# Reshaping a minibinder against a GreA/GreB C-terminal domain protein

Target, a Flavobacterium protein containing a transcription elongation factor GreA/GreB C-terminal domain: MNPIPTLTLNDYTILRDLIKNNTDARIAKEVNQLSSELNRAIIDKTDKPIAETIVQINSNVEVEDIKTGQKLKIKIVLPRESNVKEGKISVFAPLSVALIGFSKNDEVVWEMPAGVKNIKIVEVTN

Starting minibinder, 87 residues: SDVELNEEEEAEFENLFDKVEFIAGALSSNITESALKRLYRQLRKKEKGIEALRKLLKKDYGEFLEILEQFANGEIDVDEFIEKVEQ

Here is the predicted structure of the unmutated complex.
């Protein structure tokens, strides 16, 4: 079972607005999955910075597929800022939805079309 | 012209294809499981199949997804897929 995600109030609000305003049926699965994660999330309402190792909007994140050792380095961005060639991946991308709110060194179970993957969050830079 | 992979080649093909599936599924909602299974079955029969996977994995994410999506959508066949990866 995956850990409980933690988000800032600002990120939570932005993500809820994006979910509400989404009209693209092609990403409905990812939108619904993100909504489900936000429903169970702890929302950090303090003025203090959230822990620097928590994956947020605009985080640079490195992950590793535990089975194969394959690594990916991405920056999680708003949908309109997506640029795959630059490694800027929408918050609605399958990997982004799996990572938001989790921390460096967390192992996350993630369901892909080809099956379940176990991934490790190796690095988070905010 | 179908090829048969020996045990070492089978293991390498499986490892490389697993990496392709991971990246495709991580970055795109548009590449279906059935399209990846079709690529798997067709590419493993090709003499250049293993090398095509190696080259695909070295491409930037944009080019990687573009080529895979073209195959998944039926815009190119497996031979054209190999050619595009080699470019």
């Amino acid at each position: 079972m995956n850990p409980i995600p933690t988000l800032t109030l600002n990120d939570y609000t932005i993500l809820r607005d994006l979910i509400k305003n989404n009209t693209d049926a092609r990403i409905a699965k990812e939108v619904n999955q993100l909504s489900s994660e936000l429903n169970r999330a702890i929302i950090d309402k303090t003025d203090k910075p959230i822990a620097e190792t928590i994956v947020q909007i605009n985080s640079n994140v490195e992950v590793e597929d535990i089975k194969t050792g394959q690594k990916l380095k991405i920056k999680i961005v708003l949908p309109r800022e997506s640029n795959v060639k630059e490694g800027k991946i929408s918050v609605f991308a399958p990997l982004s939805v799996a990572l938001i709110g989790f921390s460096k060194n967390d192992e996350v179970v993630w369901e892909m079309p080809a099956g379940v993957k176990n991934i490790k969050i190796v690095e988070v830079t905010n | 012209s179908d090829v048969e992979l020996n045990e070492e080649e089978e293991a390498e093909f499986e490892n490389l294809f697993d990496k392709v599936e991971f990246i495709a599924g991580a970055l795109s909602s548009n590449i279906t499981e059935s399209a990846l299974k079709r690529l798997y079955r067709q590419l493993r029969k090709k003499e250049k199949g293993i090398e095509a996977l190696r080259k695909l994995l070295k491409k930037d994410y944009g080019e990687f997804l573009e080529i895979l999506e073209q195959f998944a959508n039926g815009e190119i066949d497996v031979d054209e897929f190999i050619e595009k990866v080699e470019q």

The binder lays helix 1 across the target's strands, with Phe22 and Ile23 against target Gln70 and Leu72. The following loop reaches target Glu30, helix 2 meets target Pro113, and helix 4 sits near target Val84. All structures and effects on binding here come from computation, not experiment.

## Helices 1 and 4

Round 1 tries p.Tyr61Ser + p.Gly62Val. Binder Tyr61 lies against target Leu72, Val84 and Gly87 and hydrogen-bonds to the Lys73 backbone, while Gly62 grazes Val84 and Lys85. The modelled interface deteriorates sharply. Ser61 retains only target Val84, and Val62 meets Lys85. Losing the ring and its long-reaching hydroxyl is a plausible cause, though valine may contribute.

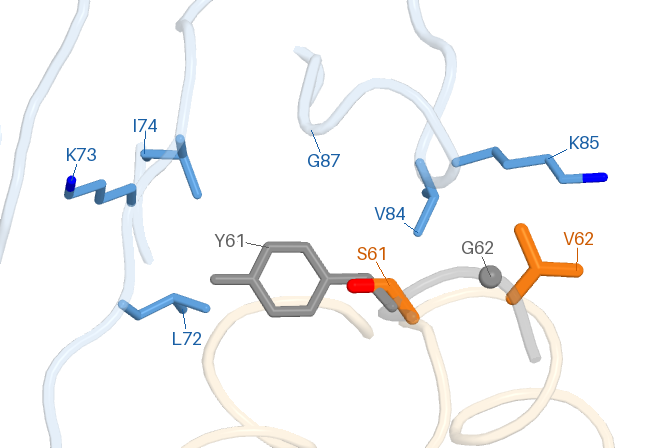
p.Tyr61Ser + p.Gly62Val near target Leu72, Lys73 and Val84, with old side chains gray, new ones orange and target residues blue. Throughout, dashed lines are the polar contacts of just the one model drawn; the text follows the consensus of the predictions, so the two can differ.

In round 2, p.Glu21Ser shortens a residue that only brushes target Met112 and Ala114. Predicted binding is essentially unchanged, and the starting design stays. Serine still skims Met112, suggesting that the glutamate contributes little here.

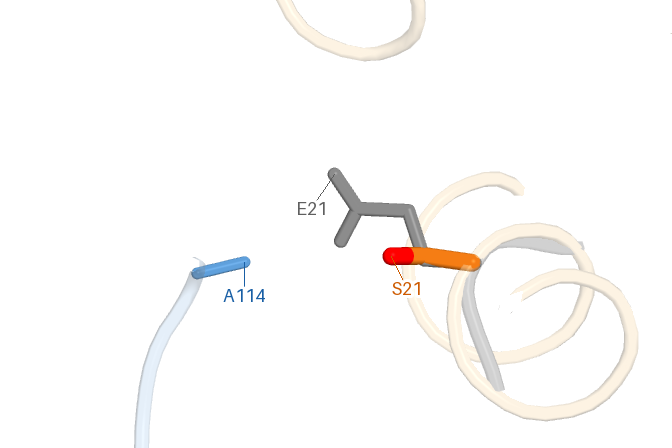
p.Glu21Ser beside target Ala114.

Round 3 makes p.Ile23Leu, where isoleucine rests on target Gln70 and Leu72. The change is computed to be unfavorable. Leucine touches the same partners, so the contacts offer no explanation, although its different branching may fit less snugly.

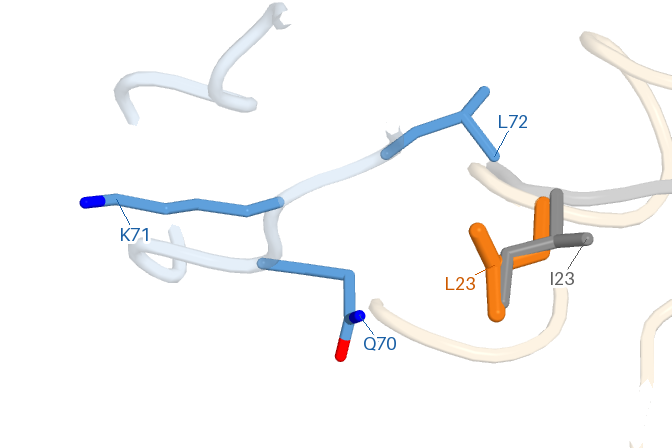
p.Ile23Leu with target Gln70, Lys71 and Leu72.

Round 4 combines p.Asp18Ala + p.Leu27Met. Binder Asp18 forms a salt bridge with target Lys67, and Leu27 leans on target Ile89. By the model, this design is much less likely to bind. Methionine keeps Ile89 and adds Val84, but alanine cannot form the salt bridge. The missing charge may be responsible, though neither change is tested alone.

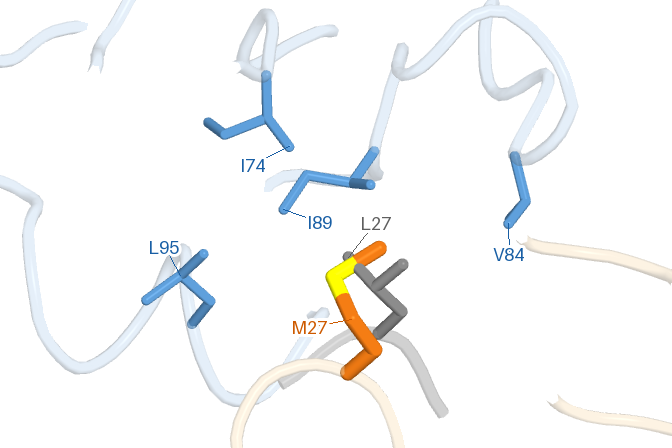
p.Leu27Met among target Ile74, Val84, Ile89 and Leu95.

Round 5 brings p.Leu27Arg + p.Ser28Asn, replacing the leucine on target Ile89 and a loop serine that grazes target Pro94. The pair is predicted to diminish binding greatly. The binder cannot be placed reliably, so its new contacts are unknown. Burying a charge among hydrophobic side chains is one possible cause.

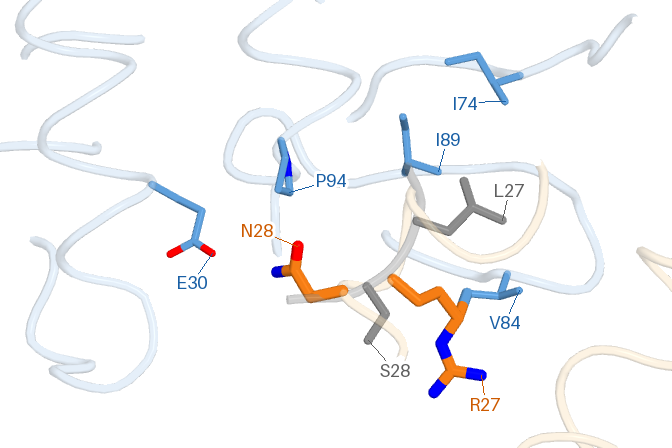
p.Leu27Arg + p.Ser28Asn near target Glu30, Val84, Ile89 and Pro94.

## The loop and its flanking helices

Round 6 tests p.Glu33Leu, where helix 2 contacts target Pro113. The modelled interface holds about level, and the change is not kept. Leucine touches both Pro113 and Ala114, but this extra nonpolar contact apparently offers no net benefit.

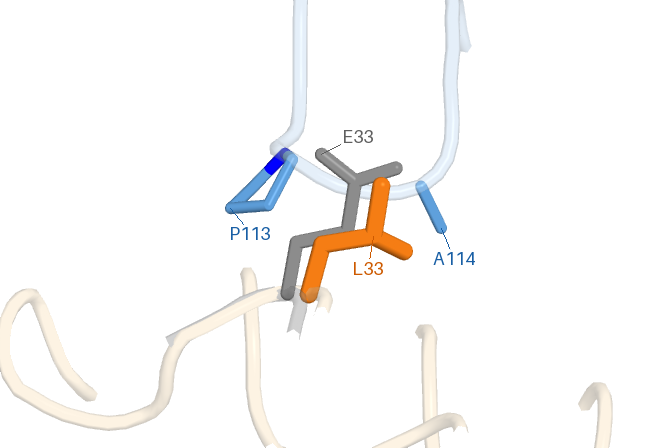
p.Glu33Leu against target Pro113 and Ala114.

In round 7, p.Asn30Phe replaces a loop residue in glancing contact with target Arg26. The change is computed to be favorable, giving a new best design so far. The ring settles against target Arg26 and Ile27, probably covering nonpolar surface that asparagine leaves exposed. Elsewhere, binder Glu21 gains a salt bridge to target Lys117 and Glu33 a backbone hydrogen bond to Pro113, while Tyr61 loses its bond to Lys73.

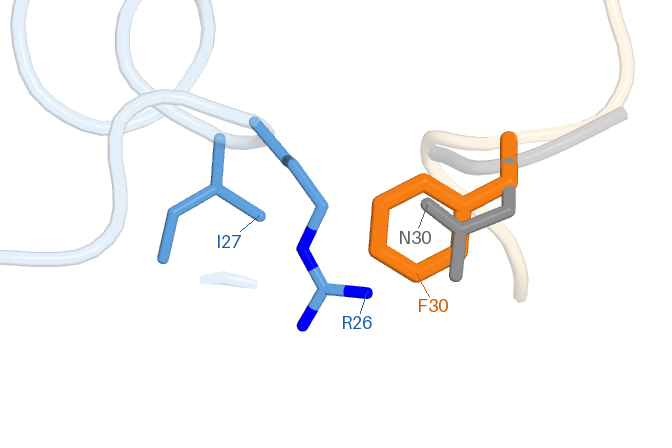
p.Asn30Phe with target Arg26 and Ile27.

Round 8 repeats p.Glu21Ser on the Phe30 design, where the glutamate pairs with target Lys117. Again predicted binding hardly moves, and glutamate stays. The salt bridge disappears, while binder Phe22 picks up contact with Lys117. The ion pair seems dispensable, perhaps because water competes for both charges.

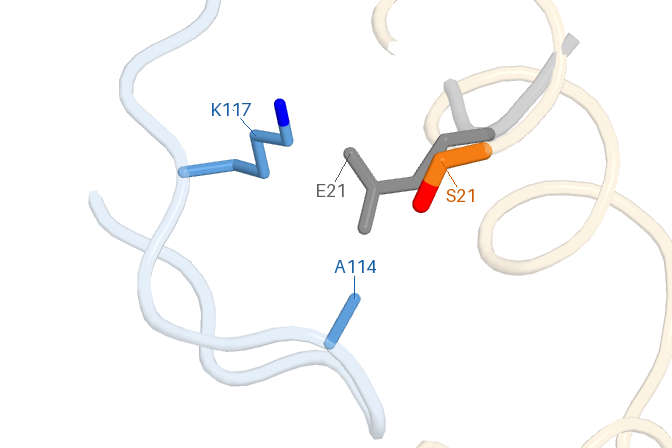
p.Glu21Ser near target Ala114 and Lys117.

Round 9 introduces p.Ala26Phe + p.Ser28Lys. Binder Ala26 nestles against target Leu95, their backbones hydrogen-bonded, and Ser28 skims Pro94 and Pro113. The result is computed to be strongly unfavorable. Phe26 reaches a broad hydrophobic patch including target Leu72, Ile74 and Trp110, while Lys28 finds no lasting partner. The binder shifts, losing its Leu95 backbone bond, Leu27's contact with Ile89 and Ser29's bond to Glu30. The ring may be too bulky for the original seating.

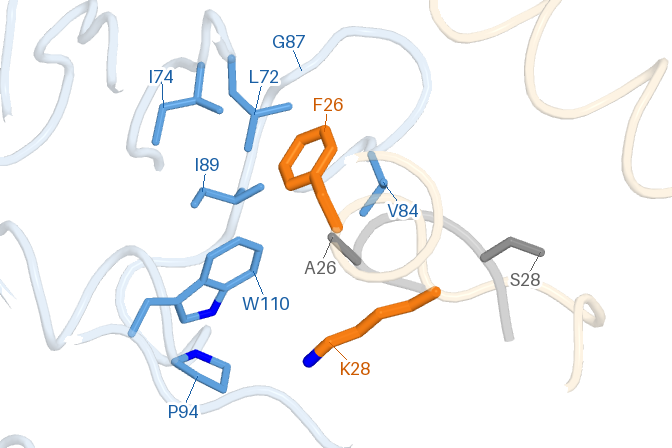
p.Ala26Phe + p.Ser28Lys, with the old binder laid onto the new pose, near target Leu72, Ile74, Ile89 and Trp110.

Round 10 pairs p.Gly25Ala + p.Ser28Ile. Both original residues lightly touch target Pro94, and Gly25 also skims Met112 and Ala114. The modelled interface deteriorates badly. Ala25 presses on Met112, Ile28 only grazes Pro94, and binder Glu33 loses its backbone bond to Pro113. Added bulk at either position could unsettle this close approach.

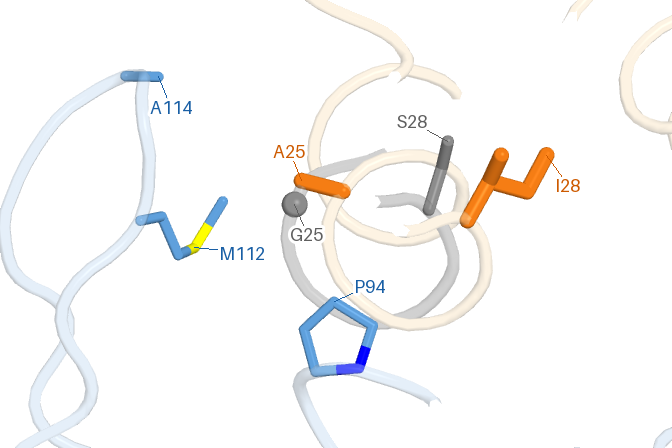
p.Gly25Ala + p.Ser28Ile beside target Pro94, Met112 and Ala114.

## The first half of helix 1

Round 11 applies p.Asn15Leu + p.Glu21Asp. Binder Asn15 has no consistent partner, and Glu21 pairs with target Lys117. Together the changes are predicted to boost binding, and both enter the best design so far alongside Phe30. Leu15 meets target Thr68, Asp21 preserves the salt bridge, and Tyr61 regains its bond to the Lys73 backbone. New nonpolar contact or a shorter, less flexible acid could help, but their shares cannot be separated.

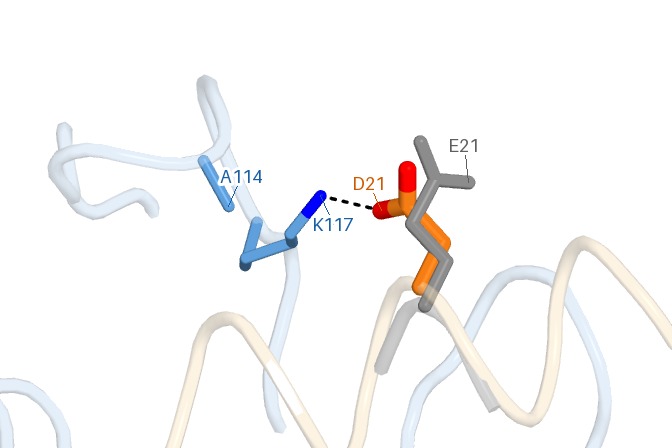
p.Glu21Asp near target Ala114 and Lys117.

## The loop with helices 2 and 4

Round 12 tries p.Ser29Pro + p.Phe64Ile. Binder Ser29 hydrogen-bonds to target Glu30, whereas Phe64 makes no regular target contact. The design is far less likely to bind, by the model. Proline touches target Ile27, Glu30 and Pro94 but cannot donate a hydrogen bond, a likely cost. Ile64 stays off the target, so any effect from it is presumably indirect.

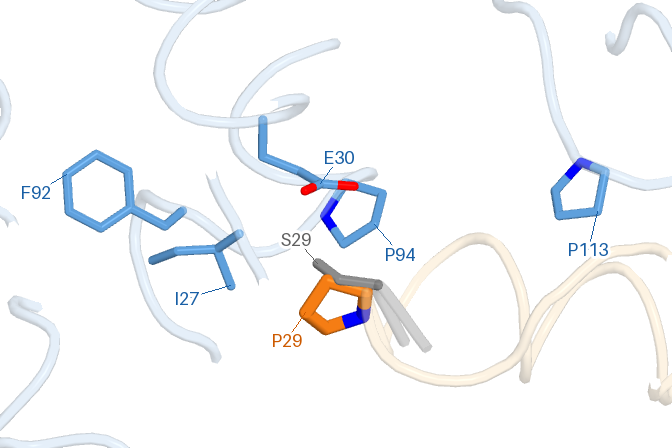
p.Ser29Pro among target Ile27, Glu30 and Pro94.

In round 13, p.Glu33Met replaces a residue that now touches target Ala114 and bonds through its backbone to Pro113. A large loss of binding is predicted. Methionine keeps Ala114 but lacks the backbone bond, and helix 1 loses contacts with target Thr68 and Leu72. Since leucine was tolerated in the starting design, hydrophobicity alone is a poor explanation; methionine may disturb how this later design sits.

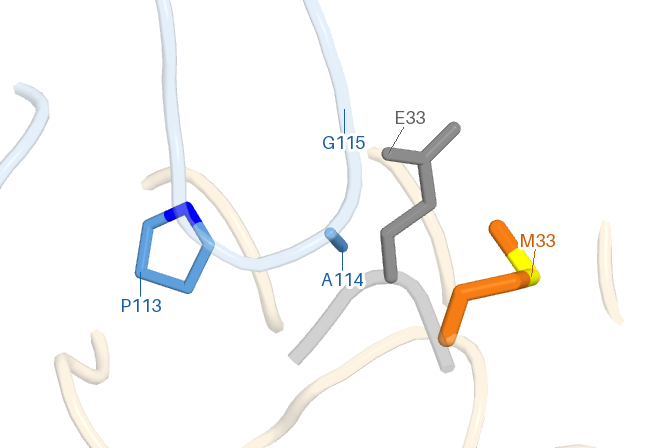
p.Glu33Met beside target Pro113, Ala114 and Gly115.

Round 14 joins p.Ser29Pro + p.Leu65Val, altering the serine bonded to target Glu30 and a helix 4 leucine that brushes target Val84. The combination is computed to be highly unfavorable. Pro29 again trades its hydrogen bond for packing, Val65 contacts Val84, and binder Ile31 loses a backbone bond to target Ala114. Either change could be loosening the fit.

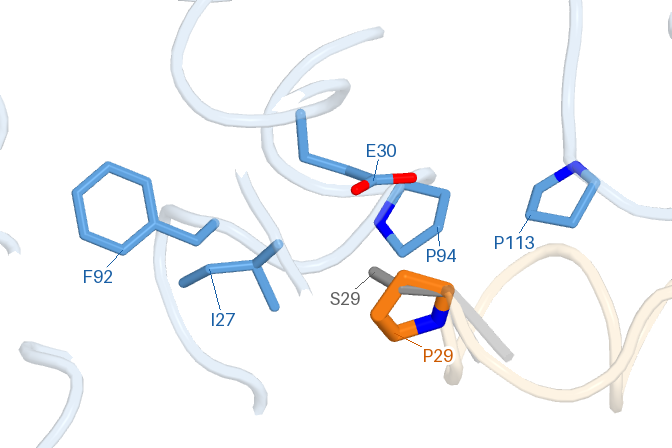
p.Ser29Pro near target Ile27, Glu30, Phe92 and Pro94.

Round 15 isolates p.Ser29Pro, at the hydrogen bond to target Glu30. The modelled interface deteriorates steeply, so proline alone suffices for a large loss. Its contacts with target Ile27, Glu30 and Pro94 apparently cannot repay the missing bond, and its ring may also constrain the loop awkwardly.

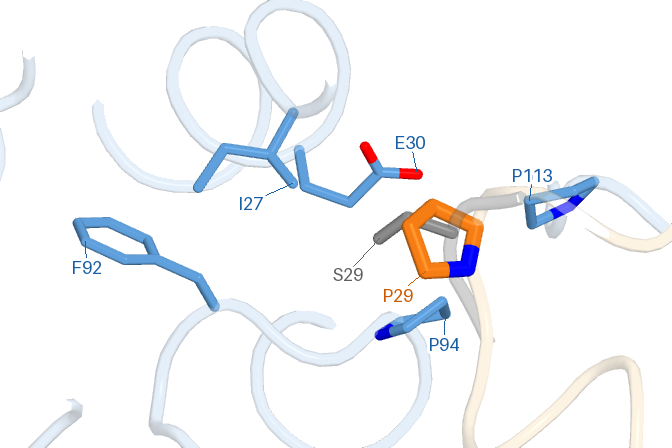
p.Ser29Pro alone, with target Ile27, Glu30 and Pro94.

Round 16 takes p.Leu65Val by itself, where leucine lightly touches target Val84. It is predicted to diminish binding, though less than the proline does. Valine makes firmer contact with Val84, yet binder Ile31 again loses its bond to target Ala114. Valine's beta branch suits helices poorly and may subtly alter the binder's shape.

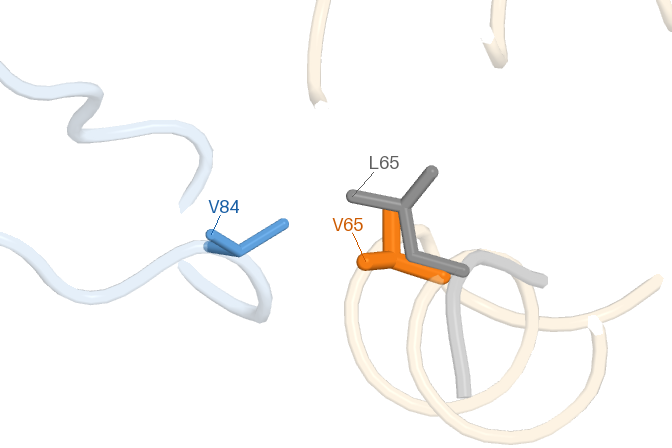
p.Leu65Val beside target Val84.

Round 17 makes p.Gln42Glu, at a helix 2 position with no persistent target contact. The change is computed to be about neutral and is not kept. Glutamate also finds no partner, which probably explains why the added charge matters so little.

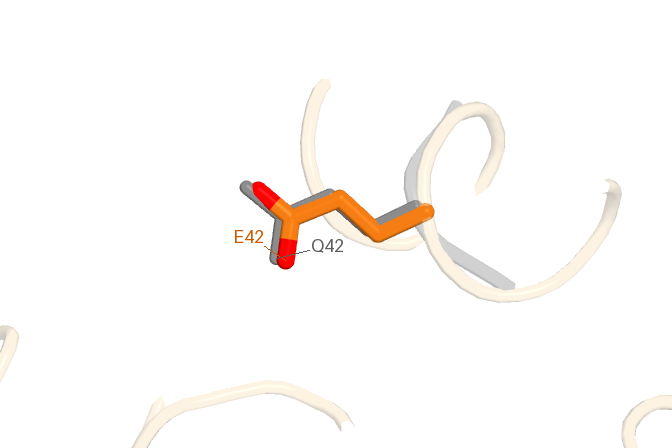
p.Gln42Glu, with no target residue close enough to be drawn.

## The whole interface

The best design overall comes from round 11 and carries p.Asn15Leu + p.Glu21Asp + p.Asn30Phe. Its interface is confidently modelled, and it is predicted to bind far better than the starting design.

Final sequence: SDVELNEEEEAEFELLFDKVDFIAGALSSFITESALKRLYRQLRKKEKGIEALRKLLKKDYGEFLEILEQFANGEIDVDEFIEKVEQ

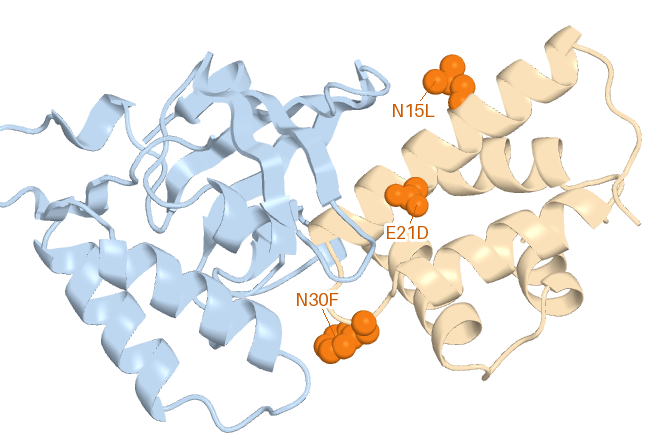
The final complex, with the target pale blue, the binder pale orange and side chains that differ from the start as orange spheres.

The predictions favor a hydrophobic helix 1 face: binder Phe22 and Ile23 over target Gln70 and Leu72, and Leu27 on target Ile89. In the loop, they favor a hydrogen-bond donor at 29 for target Glu30 and an aromatic ring at 30 for target Arg26 and Ile27. Backbone bonds from binder Ala26, Ile31 and Glu33 to target Leu95, Ala114 and Pro113 complete the modelled seating.

Evidence from paired changes more tentatively supports small residues at binder positions 25, 26 and 28, Tyr61 reaching the target's Lys73 backbone, an acid at 18 for target Lys67, and Leu15 with Asp21 facing target Thr68 and Lys117. The predictions argue against proline at 29, methionine at 33, leucine at 23 and valine at 65, and suggest caution with a charge at 27. Extra contacts are not reliably favored when they displace an existing hydrogen bond.